# Design review: a minibinder for the molybdopterin synthase sulfur carrier subunit

The target is the molybdopterin synthase sulfur carrier subunit from an unclassified Phenylobacterium.

Target sequence: MTTTACAPPRPAGLPSAALHVLFFGKVADQFGRSLHLVIPPQGCPLSAVKSALADLVDGGAQALSASGVRAAVAQELVLDDTAWVRPGQEVAFFSAFSGG

Starting binder sequence: QNLNEYIKRFSPEKQAELRKLKEELERLAIELGPSKMMELGKEIKRRVEAVADRLGLSPDDKRMLIIYFYKPIFAVIDAMQ

Folding the sequences together gives this model.
Amino acid sequence: MTTTACAPPRPAGLPSAALHVLFFGKVADQFGRSLHLVIPPQGCPLSAVKSALADLVDGGAQALSASGVRAAVAQELVLDDTAWVRPGQEVAFFSAFSGG
Amino acid sequence: QNLNEYIKRFSPEKQAELRKLKEELERLAIELGPSKMMELGKEIKRRVEAVADRLGLSPDDKRMLIIYFYKPIFAVIDAMQ
């Protein structure tokens, strides 16, 4: 892996290379409502974001790969993980079923 | 954390407009079906933006509404499968 870049949020505040990630429905059971992820300044593919998120919690990979989980990057629906994501953008993951 | 709770922040008239939009997009999801998910996603964004602009909503509310609308509308798609 040439990028080690996506990292958990730090308590001291938002770094300039942060991505805001929102979760809706059942995926929120694993990740909470939102978090911030440090990503490379040049951006990264959504697959790298998902990989980093999968490493943050037990069951994260399964939650993100579950049937019906979809994503939007900067409010635009994406259907595949090659979509490029840049610092300062917002990524939302959503599933139809609420975990409550 | 969901669309129904988020719209309560707006006036009753604006809430009614947003609920009407939700119903219209649910019908569109049934019409388009799972084979046209990207077309549906683009229409969700486009129509939510237009209604938000007509209602004079803030840029932050517009952004959040686009995101909040995706889940319930794609729930219709998932129920068809």

Every structure and every binding outcome here is computed, not measured, so experiments may show something different.

1. Note on Gly41→Val/Arg63→Thr: predicted binding goes down, by a large margin, and the starting design remains the current lead. Gly41, in the binder's third helix, makes only marginal contact with the target's Leu77. Arg63, in the fourth helix, lies against the target's Gln75 and forms a salt bridge with its Glu90. The model finds no placement of the double mutant that it trusts, so the new side chains' contacts cannot be read. Threonine is shorter and uncharged, so it cannot replace the salt bridge, which may contribute to the loss. The two mutations arrive together, and this design cannot say which one matters more.

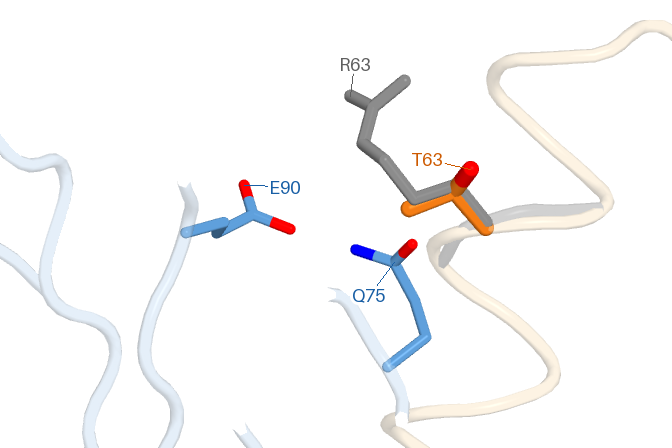
Arg63→Thr beside the target's Gln75 and Glu90, with the variant laid onto the earlier design's pose; the old side chain is gray, the new one orange and the target's residues blue. In every panel, a dashed line is a polar contact in that particular model; only those that persist from model to model count as bonds in the text.

2. Variant Lys71→Gln, predicted target affinity versus the current lead: higher. This design becomes the current lead. Residue 71 is in the fourth helix. The lysine lies against the target's Phe24, Gly25 and Ser95; the glutamine instead hydrogen-bonds to the backbone of Ser95. Elsewhere, the binder's Tyr70 loses its hydrogen bond to the backbone of the target's Leu77, yet the prediction still improves. A plausible reason is that an uncharged side chain suits this partly aromatic patch better than a positively charged one.

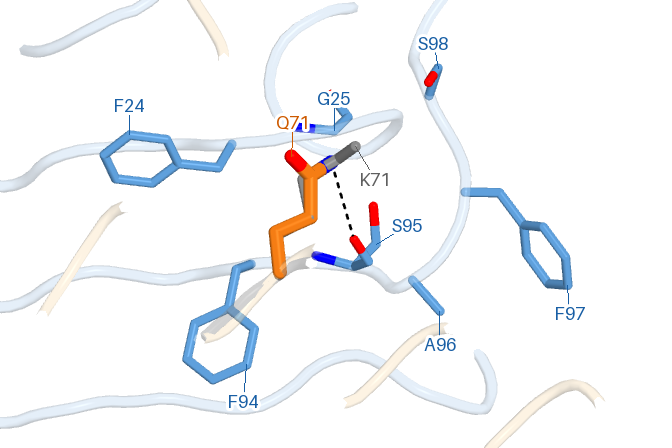
Lys71→Gln, drawn with the target's Phe24, Gly25, Phe94, Ser95 and neighboring residues.

3. What Ile66→Tyr produces, where the target is concerned, is much weaker predicted binding, so the current lead stays. Ile66, in the fourth helix, rests against the target's Gln75, and the tyrosine still touches that residue. The changes are around it: the binder's Ile67 loses contact with Gln75 and Tyr70 loses contact with Leu77, while Gln71 gains contact with Phe94. Tyrosine is considerably larger than isoleucine, so it may disturb its neighbors to make room for itself. Keeping the direct contact is evidently not enough in the model.

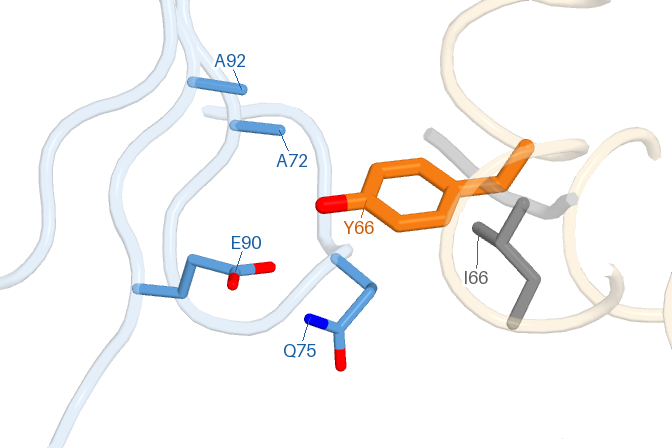
Ile66→Tyr, drawn with the target's Ala72, Gln75, Glu90 and Ala92.

4. The Met37→Gln/Val51→Ala variant's predicted affinity for the target increases, and it becomes the current lead. Both residues are in the third helix. Met37 has only slight contact with the target's Arg70 and Leu77; Gln37 forms a hydrogen bond with Arg70. Residue 51 has no steady contact with the target before or after the change. The binder's Met64 also gains contact with Phe24, and Ile67 with Ala92. A polar side chain is a reasonable partner for a charged arginine, which may help, but the gain belongs to the pair because neither mutation is tested alone.

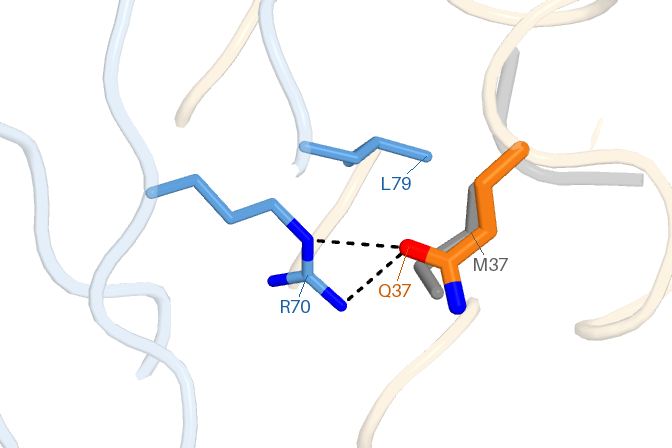
Met37→Gln, drawn with the target's Arg70 and Leu79.

5. Note on Asp78→Met: predicted binding goes down, and by a lot. The current lead is unchanged. Asp78 is near the end of the fourth helix, where it forms a salt bridge with the target's Arg70 and touches Phe97. Methionine keeps the contact with Phe97 and adds Gly68 and Ala96, but it carries no charge to pair with Arg70. Farther away, the binder's Met64 loses its contact with Phe24. The likeliest explanation is the missing salt bridge, which the extra nonpolar contact does not appear to repay.

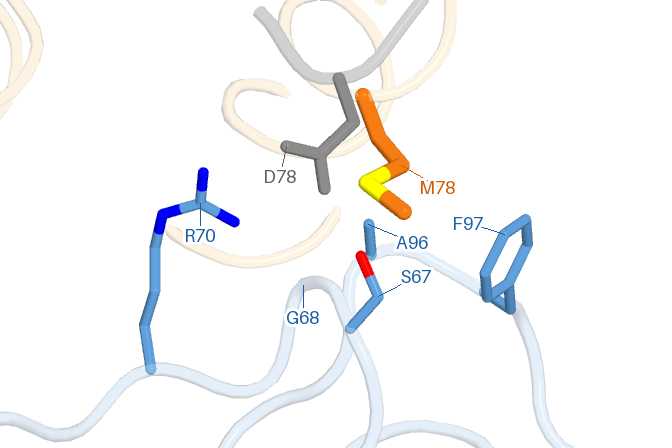
Asp78→Met, drawn with the target's Ser67, Gly68, Arg70, Ala96 and Phe97.

6. Variant Arg63→Glu, predicted target affinity versus the current lead: lower. The current lead stays. In the lead, Arg63 touches the target's Gln75 and Glu90 and forms a salt bridge with Glu90. The glutamate keeps the contact with Gln75 but places a negative charge close to Glu90, which is also negative. Replacing an attraction with a repulsion probably explains the drop.

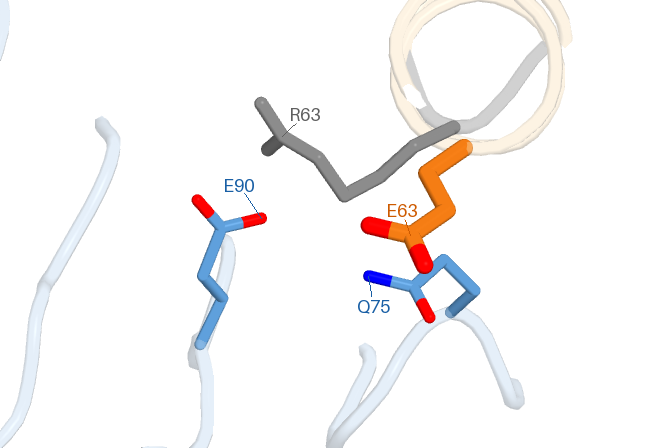
Arg63→Glu, drawn with the target's Gln75 and Glu90.

7. What Asp60→Glu produces, where the target is concerned, is essentially unaltered predicted binding, and the current lead is kept. Residue 60 is at the start of the fourth helix and has no steady contact with the target in either form. The mutation lengthens the side chain slightly and preserves its negative charge. Small shifts appear elsewhere, with the binder's Gln71 gaining contact with Phe94 and Tyr70 losing contact with Ala72. A conservative change away from the interface would be expected to matter little.

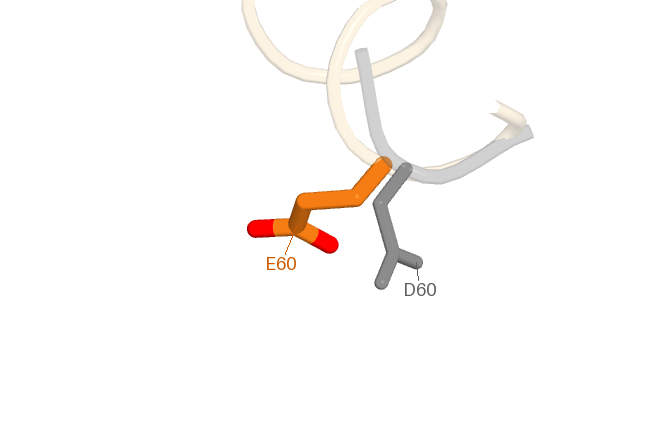
Asp60→Glu, at a position with no target residue close enough to be drawn.

8. The Pro72→Ala variant's predicted affinity for the target increases, and this design becomes the current lead. Residue 72 is within the fourth helix, among residues that do touch the target, but has no steady target contact itself before or after the change. Gln71 gains contact with Phe94, while Arg63 loses its salt bridge with Glu90. These contacts do not clearly explain the improvement. One possibility is that the helix itself benefits, since proline lacks the backbone hydrogen that helices use for hydrogen bonding and alanine has it.

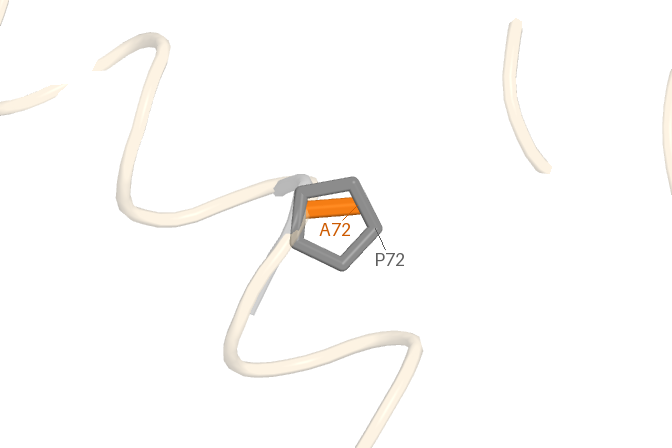
Pro72→Ala, at a position with no target residue close enough to be drawn.

9. Note on Tyr68→His: predicted binding stays put, so the current lead does too. Tyr68, in the fourth helix, rests against the target's Phe24. Histidine, smaller but also aromatic, keeps that contact, and the neighboring Gln71 now reaches Phe24 as well. The preserved contact with Phe24 may be why the change is tolerated.

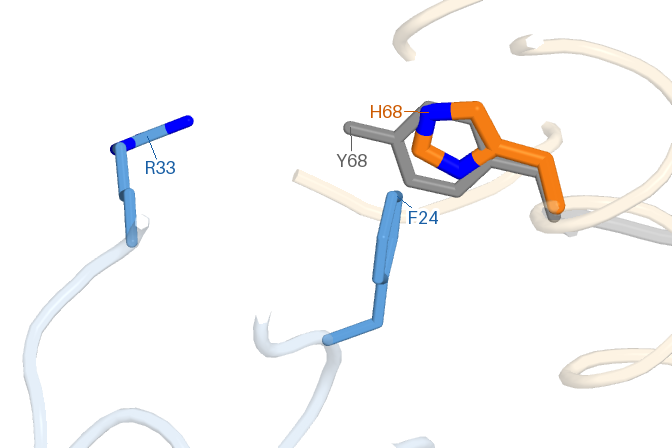
Tyr68→His, drawn with the target's Phe24 and Arg33.

10. Variant Gln37→Glu/Gln71→Pro, predicted target affinity versus the current lead: lower. The current lead stays. At position 37, a hydrogen bond with the target's Arg70 becomes a salt bridge. At position 71, proline still touches Phe94 but loses the hydrogen bond to the backbone of Ser95. Gln1 gains contact with Arg33, and Arg63 regains its contact and salt bridge with Glu90, while Ile67 loses contact with Ala92. Proline in a helix is a likely liability, but the two mutations are not separated, so the blame cannot be assigned.

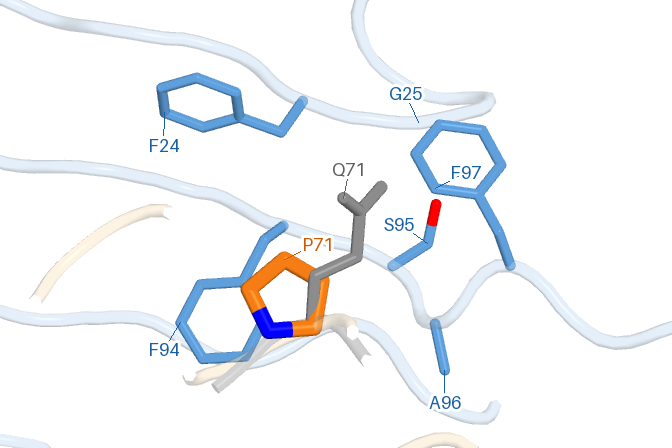
Gln71→Pro, drawn with the target's Phe24, Gly25, Phe94, Ser95 and neighboring residues.

11. What Gly41→Arg produces, where the target is concerned, is far weaker predicted binding, and the current lead is unchanged. Glycine at position 41, in the third helix, only grazes the target's Leu77. Arginine makes a fuller contact with Leu77, but the binder's Met38 loses its own contact with that residue. The long, charged side chain may be displacing a nonpolar one from a nonpolar partner, leaving the interface worse off despite the added contact.

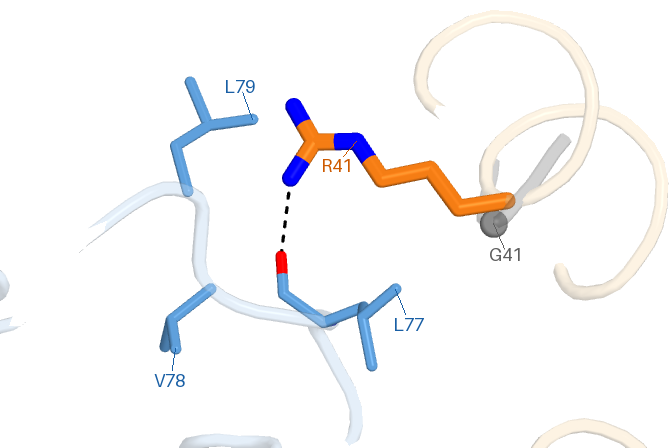
Gly41→Arg, drawn with the target's Leu77, Val78 and Leu79.

12. The Tyr70→Phe variant's predicted affinity for the target is maintained, and the current lead remains in place. Tyr70, in the fourth helix, lies against the target's Ala72, Leu77 and Phe94, and hydrogen-bonds to the backbone of Gln75 and Leu77. Phenylalanine lacks the hydroxyl group, so those hydrogen bonds disappear, but it keeps all three contacts and adds one with Gln75. The aromatic ring seems to matter more here than the hydroxyl.

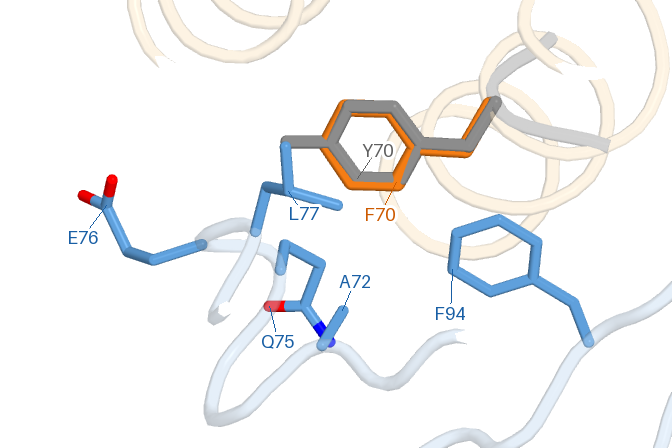
Tyr70→Phe, drawn with the target's Ala72, Gln75, Glu76, Leu77 and Phe94.

13. Note on Ile66→Arg/Phe74→Ile: predicted binding goes down sharply, and the current lead stays. Arg66 keeps the contact with the target's Gln75 and adds a hydrogen bond to it. Ile74 still touches Arg70 and Leu77, as the phenylalanine does. Around them, Met38 loses Leu77, Lys45 loses Gln75, and Tyr70 loses its hydrogen bond to the backbone of Leu77, although Arg63 regains its salt bridge with Glu90. Arginine is bulkier than isoleucine, and isoleucine lacks phenylalanine's aromatic ring; either difference could contribute, and this design does not separate them.

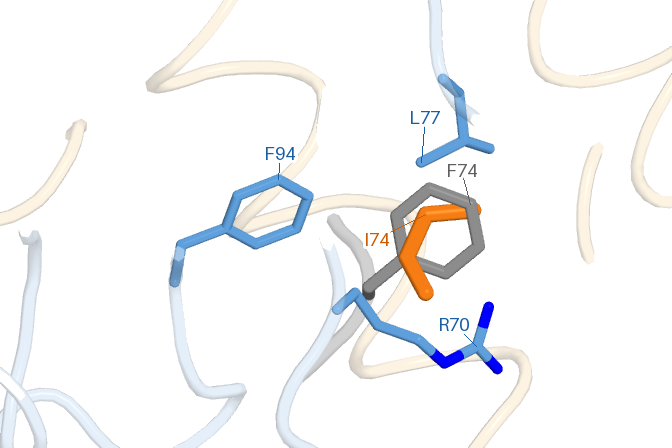
Phe74→Ile, drawn with the target's Arg70, Leu77 and Phe94.

14. Variant Phe74→Asp, predicted target affinity versus the current lead: lower. The current lead is retained. Phe74, in the fourth helix, sits against the target's Arg70 and Leu77. Aspartate forms a salt bridge with Arg70, but loses the contact with Leu77, and the binder's Asp78 gives up its own salt bridge with Arg70. Tyr70 also loses its hydrogen bond to the backbone of Leu77, and Gln71 its contact with Phe94. The new charge pair seems to replace an existing one at the cost of a large aromatic side chain.

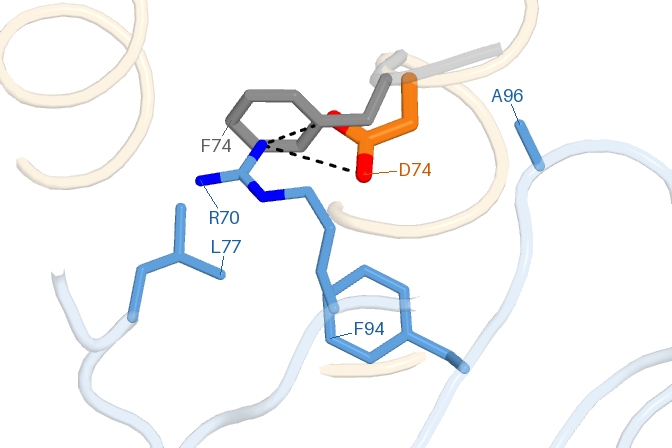
Phe74→Asp, drawn with the target's Arg70, Leu77, Phe94 and Ala96.

15. What Asn2→Asp produces, where the target is concerned, is practically unaltered predicted binding, so the current lead stands. Asn2 is in the loop at the start of the binder and has no steady contact with the target. Aspartate, nearly the same size but negatively charged, touches the target's Phe97. A charged group gains little from an aromatic neighbor of this kind, which may be why the added contact brings no clear benefit.

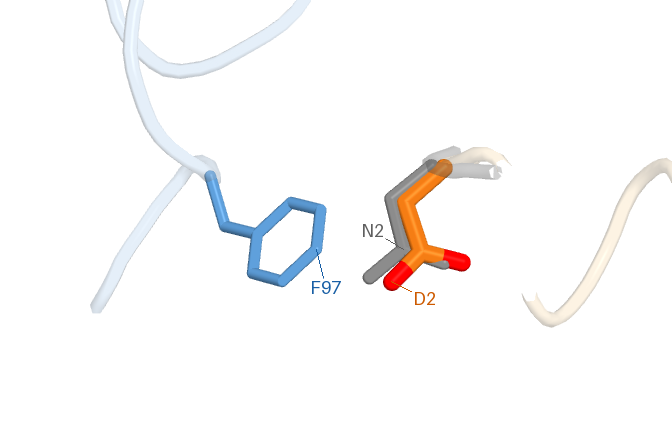
Asn2→Asp, drawn with the target's Phe97.

16. The Gln71→Met variant's predicted affinity for the target is maintained, and the current lead does not change. Gln71 touches the target's Phe94 and hydrogen-bonds to the backbone of Ser95. Methionine cannot make that hydrogen bond, but it rests against both Phe24 and Phe94. Nonpolar contact with the two aromatic residues may compensate for the lost bond. Both side chains are uncharged, unlike the original lysine.

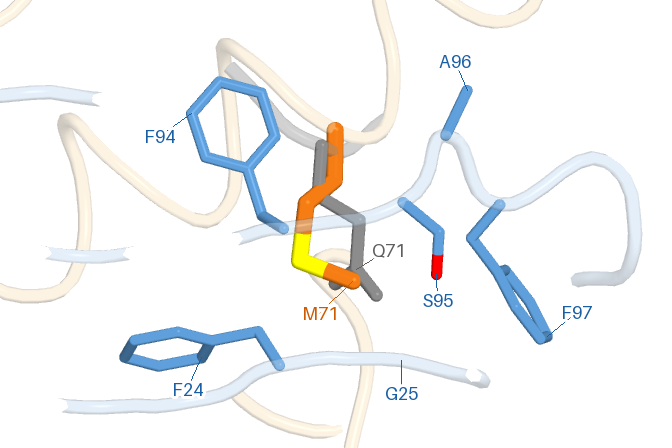
Gln71→Met, drawn with the target's Phe24, Gly25, Phe94, Ser95 and neighboring residues.

17. Note on Gln37→Glu/Tyr70→Ile: predicted binding goes down by a large margin, leaving the current lead in place. Glu37 exchanges the hydrogen bond with the target's Arg70 for a salt bridge. Ile70 keeps only the contact with Phe94, losing Ala72, Leu77 and both backbone hydrogen bonds. The smaller, non-aromatic side chain probably leaves much of this surface uncovered, though the change at position 37 prevents a clean attribution.

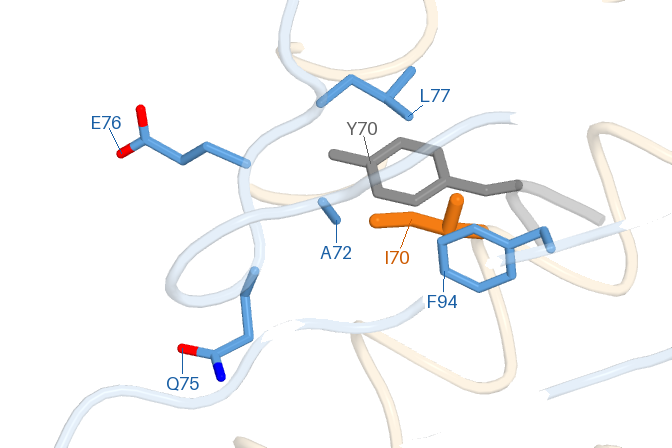
Tyr70→Ile, drawn with the target's Ala72, Gln75, Glu76, Leu77 and Phe94.

18. Variant Tyr68→Met/Tyr70→Trp, predicted target affinity versus the current lead: lower. The current lead stays. Met68 still touches the target's Phe24. Trp70 keeps Ala72, Leu77 and Phe94 and adds Gln75 and Glu76, but loses the hydrogen bonds to the backbone of Gln75 and Leu77. Nearby, Ile66 and Ile67 both lose contact with Gln75, and Lys45 trades its contact with Glu76 for a hydrogen bond to the backbone of Gln75. Tryptophan's extra bulk may be pushing neighbors aside, but the mutations are not tested separately.

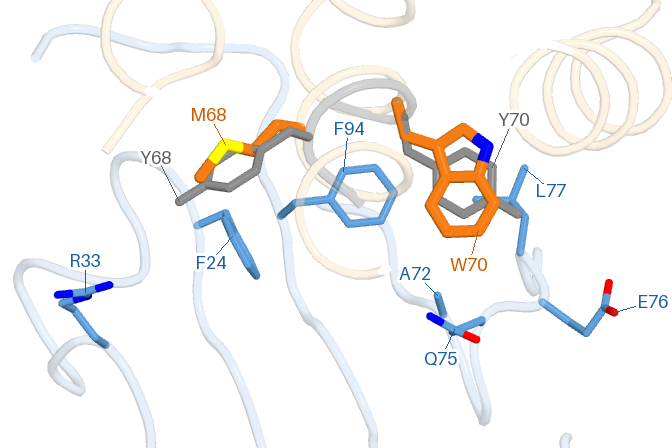
Tyr68→Met/Tyr70→Trp, drawn with the target's Phe24, Arg33, Ala72, Gln75, Glu76, Leu77 and Phe94.

The overall best is the design from paragraph 8. It carries Met37→Gln, Val51→Ala, Lys71→Gln and Pro72→Ala, and its predicted binding is far better than that of the starting design.

Final binder sequence: QNLNEYIKRFSPEKQAELRKLKEELERLAIELGPSKQMELGKEIKRRVEAAADRLGLSPDDKRMLIIYFYQAIFAVIDAMQ

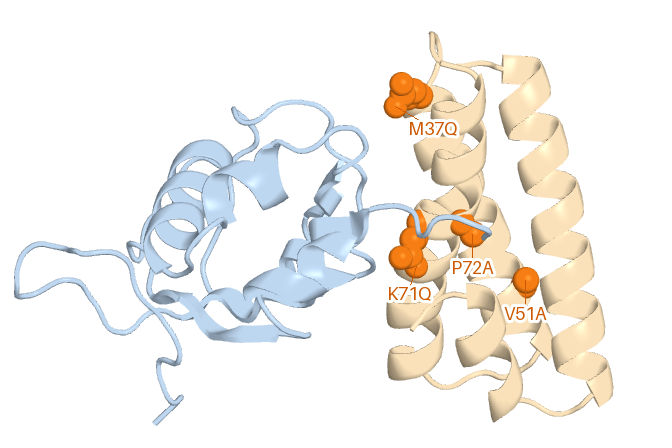
The whole final complex, with the target pale blue, the binder pale orange and the side chains that differ from the start shown as orange spheres.

What this target wants from a binder, according to the predictions, is a fourth helix that covers its nonpolar surface and places charges carefully at the edges. Position 70 is central: the predictions favor an aromatic side chain of moderate size against Ala72, Leu77 and Phe94. Phenylalanine does as well as tyrosine, while isoleucine and tryptophan appear only in weaker double mutants. Position 74 favors phenylalanine; aspartate fails alone and isoleucine fails in company. Position 66 favors isoleucine, and the larger tyrosine and arginine both accompany large losses, though arginine is tested only in a pair.

Position 71 favors an uncharged, flexible side chain: glutamine and methionine are predicted to perform alike, so the hydrogen bond to Ser95 looks optional. Position 68 needs contact with Phe24, and histidine serves about as well as tyrosine.

At the edges, the predictions favor aspartate at position 78, facing Arg70, and arginine at position 63, near Glu90. The latter salt bridge is absent from the best design, so avoiding a negative charge there is a firmer lesson than insisting on the bridge. Glutamine at position 37 is promising, but its benefit is never separated from that of Val51→Ala, and glutamate there is tried only alongside other mutations.

Positions without target contact still deserve attention. Alanine is favored over proline at position 72, and glycine at position 41, where both larger replacements accompany large losses, although valine is tested only in a pair. Conservative changes at positions 2 and 60 make little predicted difference. Above all, avoid judging a mutation by the contacts it adds: several designs gain a contact or a salt bridge and are still predicted to bind less well, often as neighboring contacts are lost.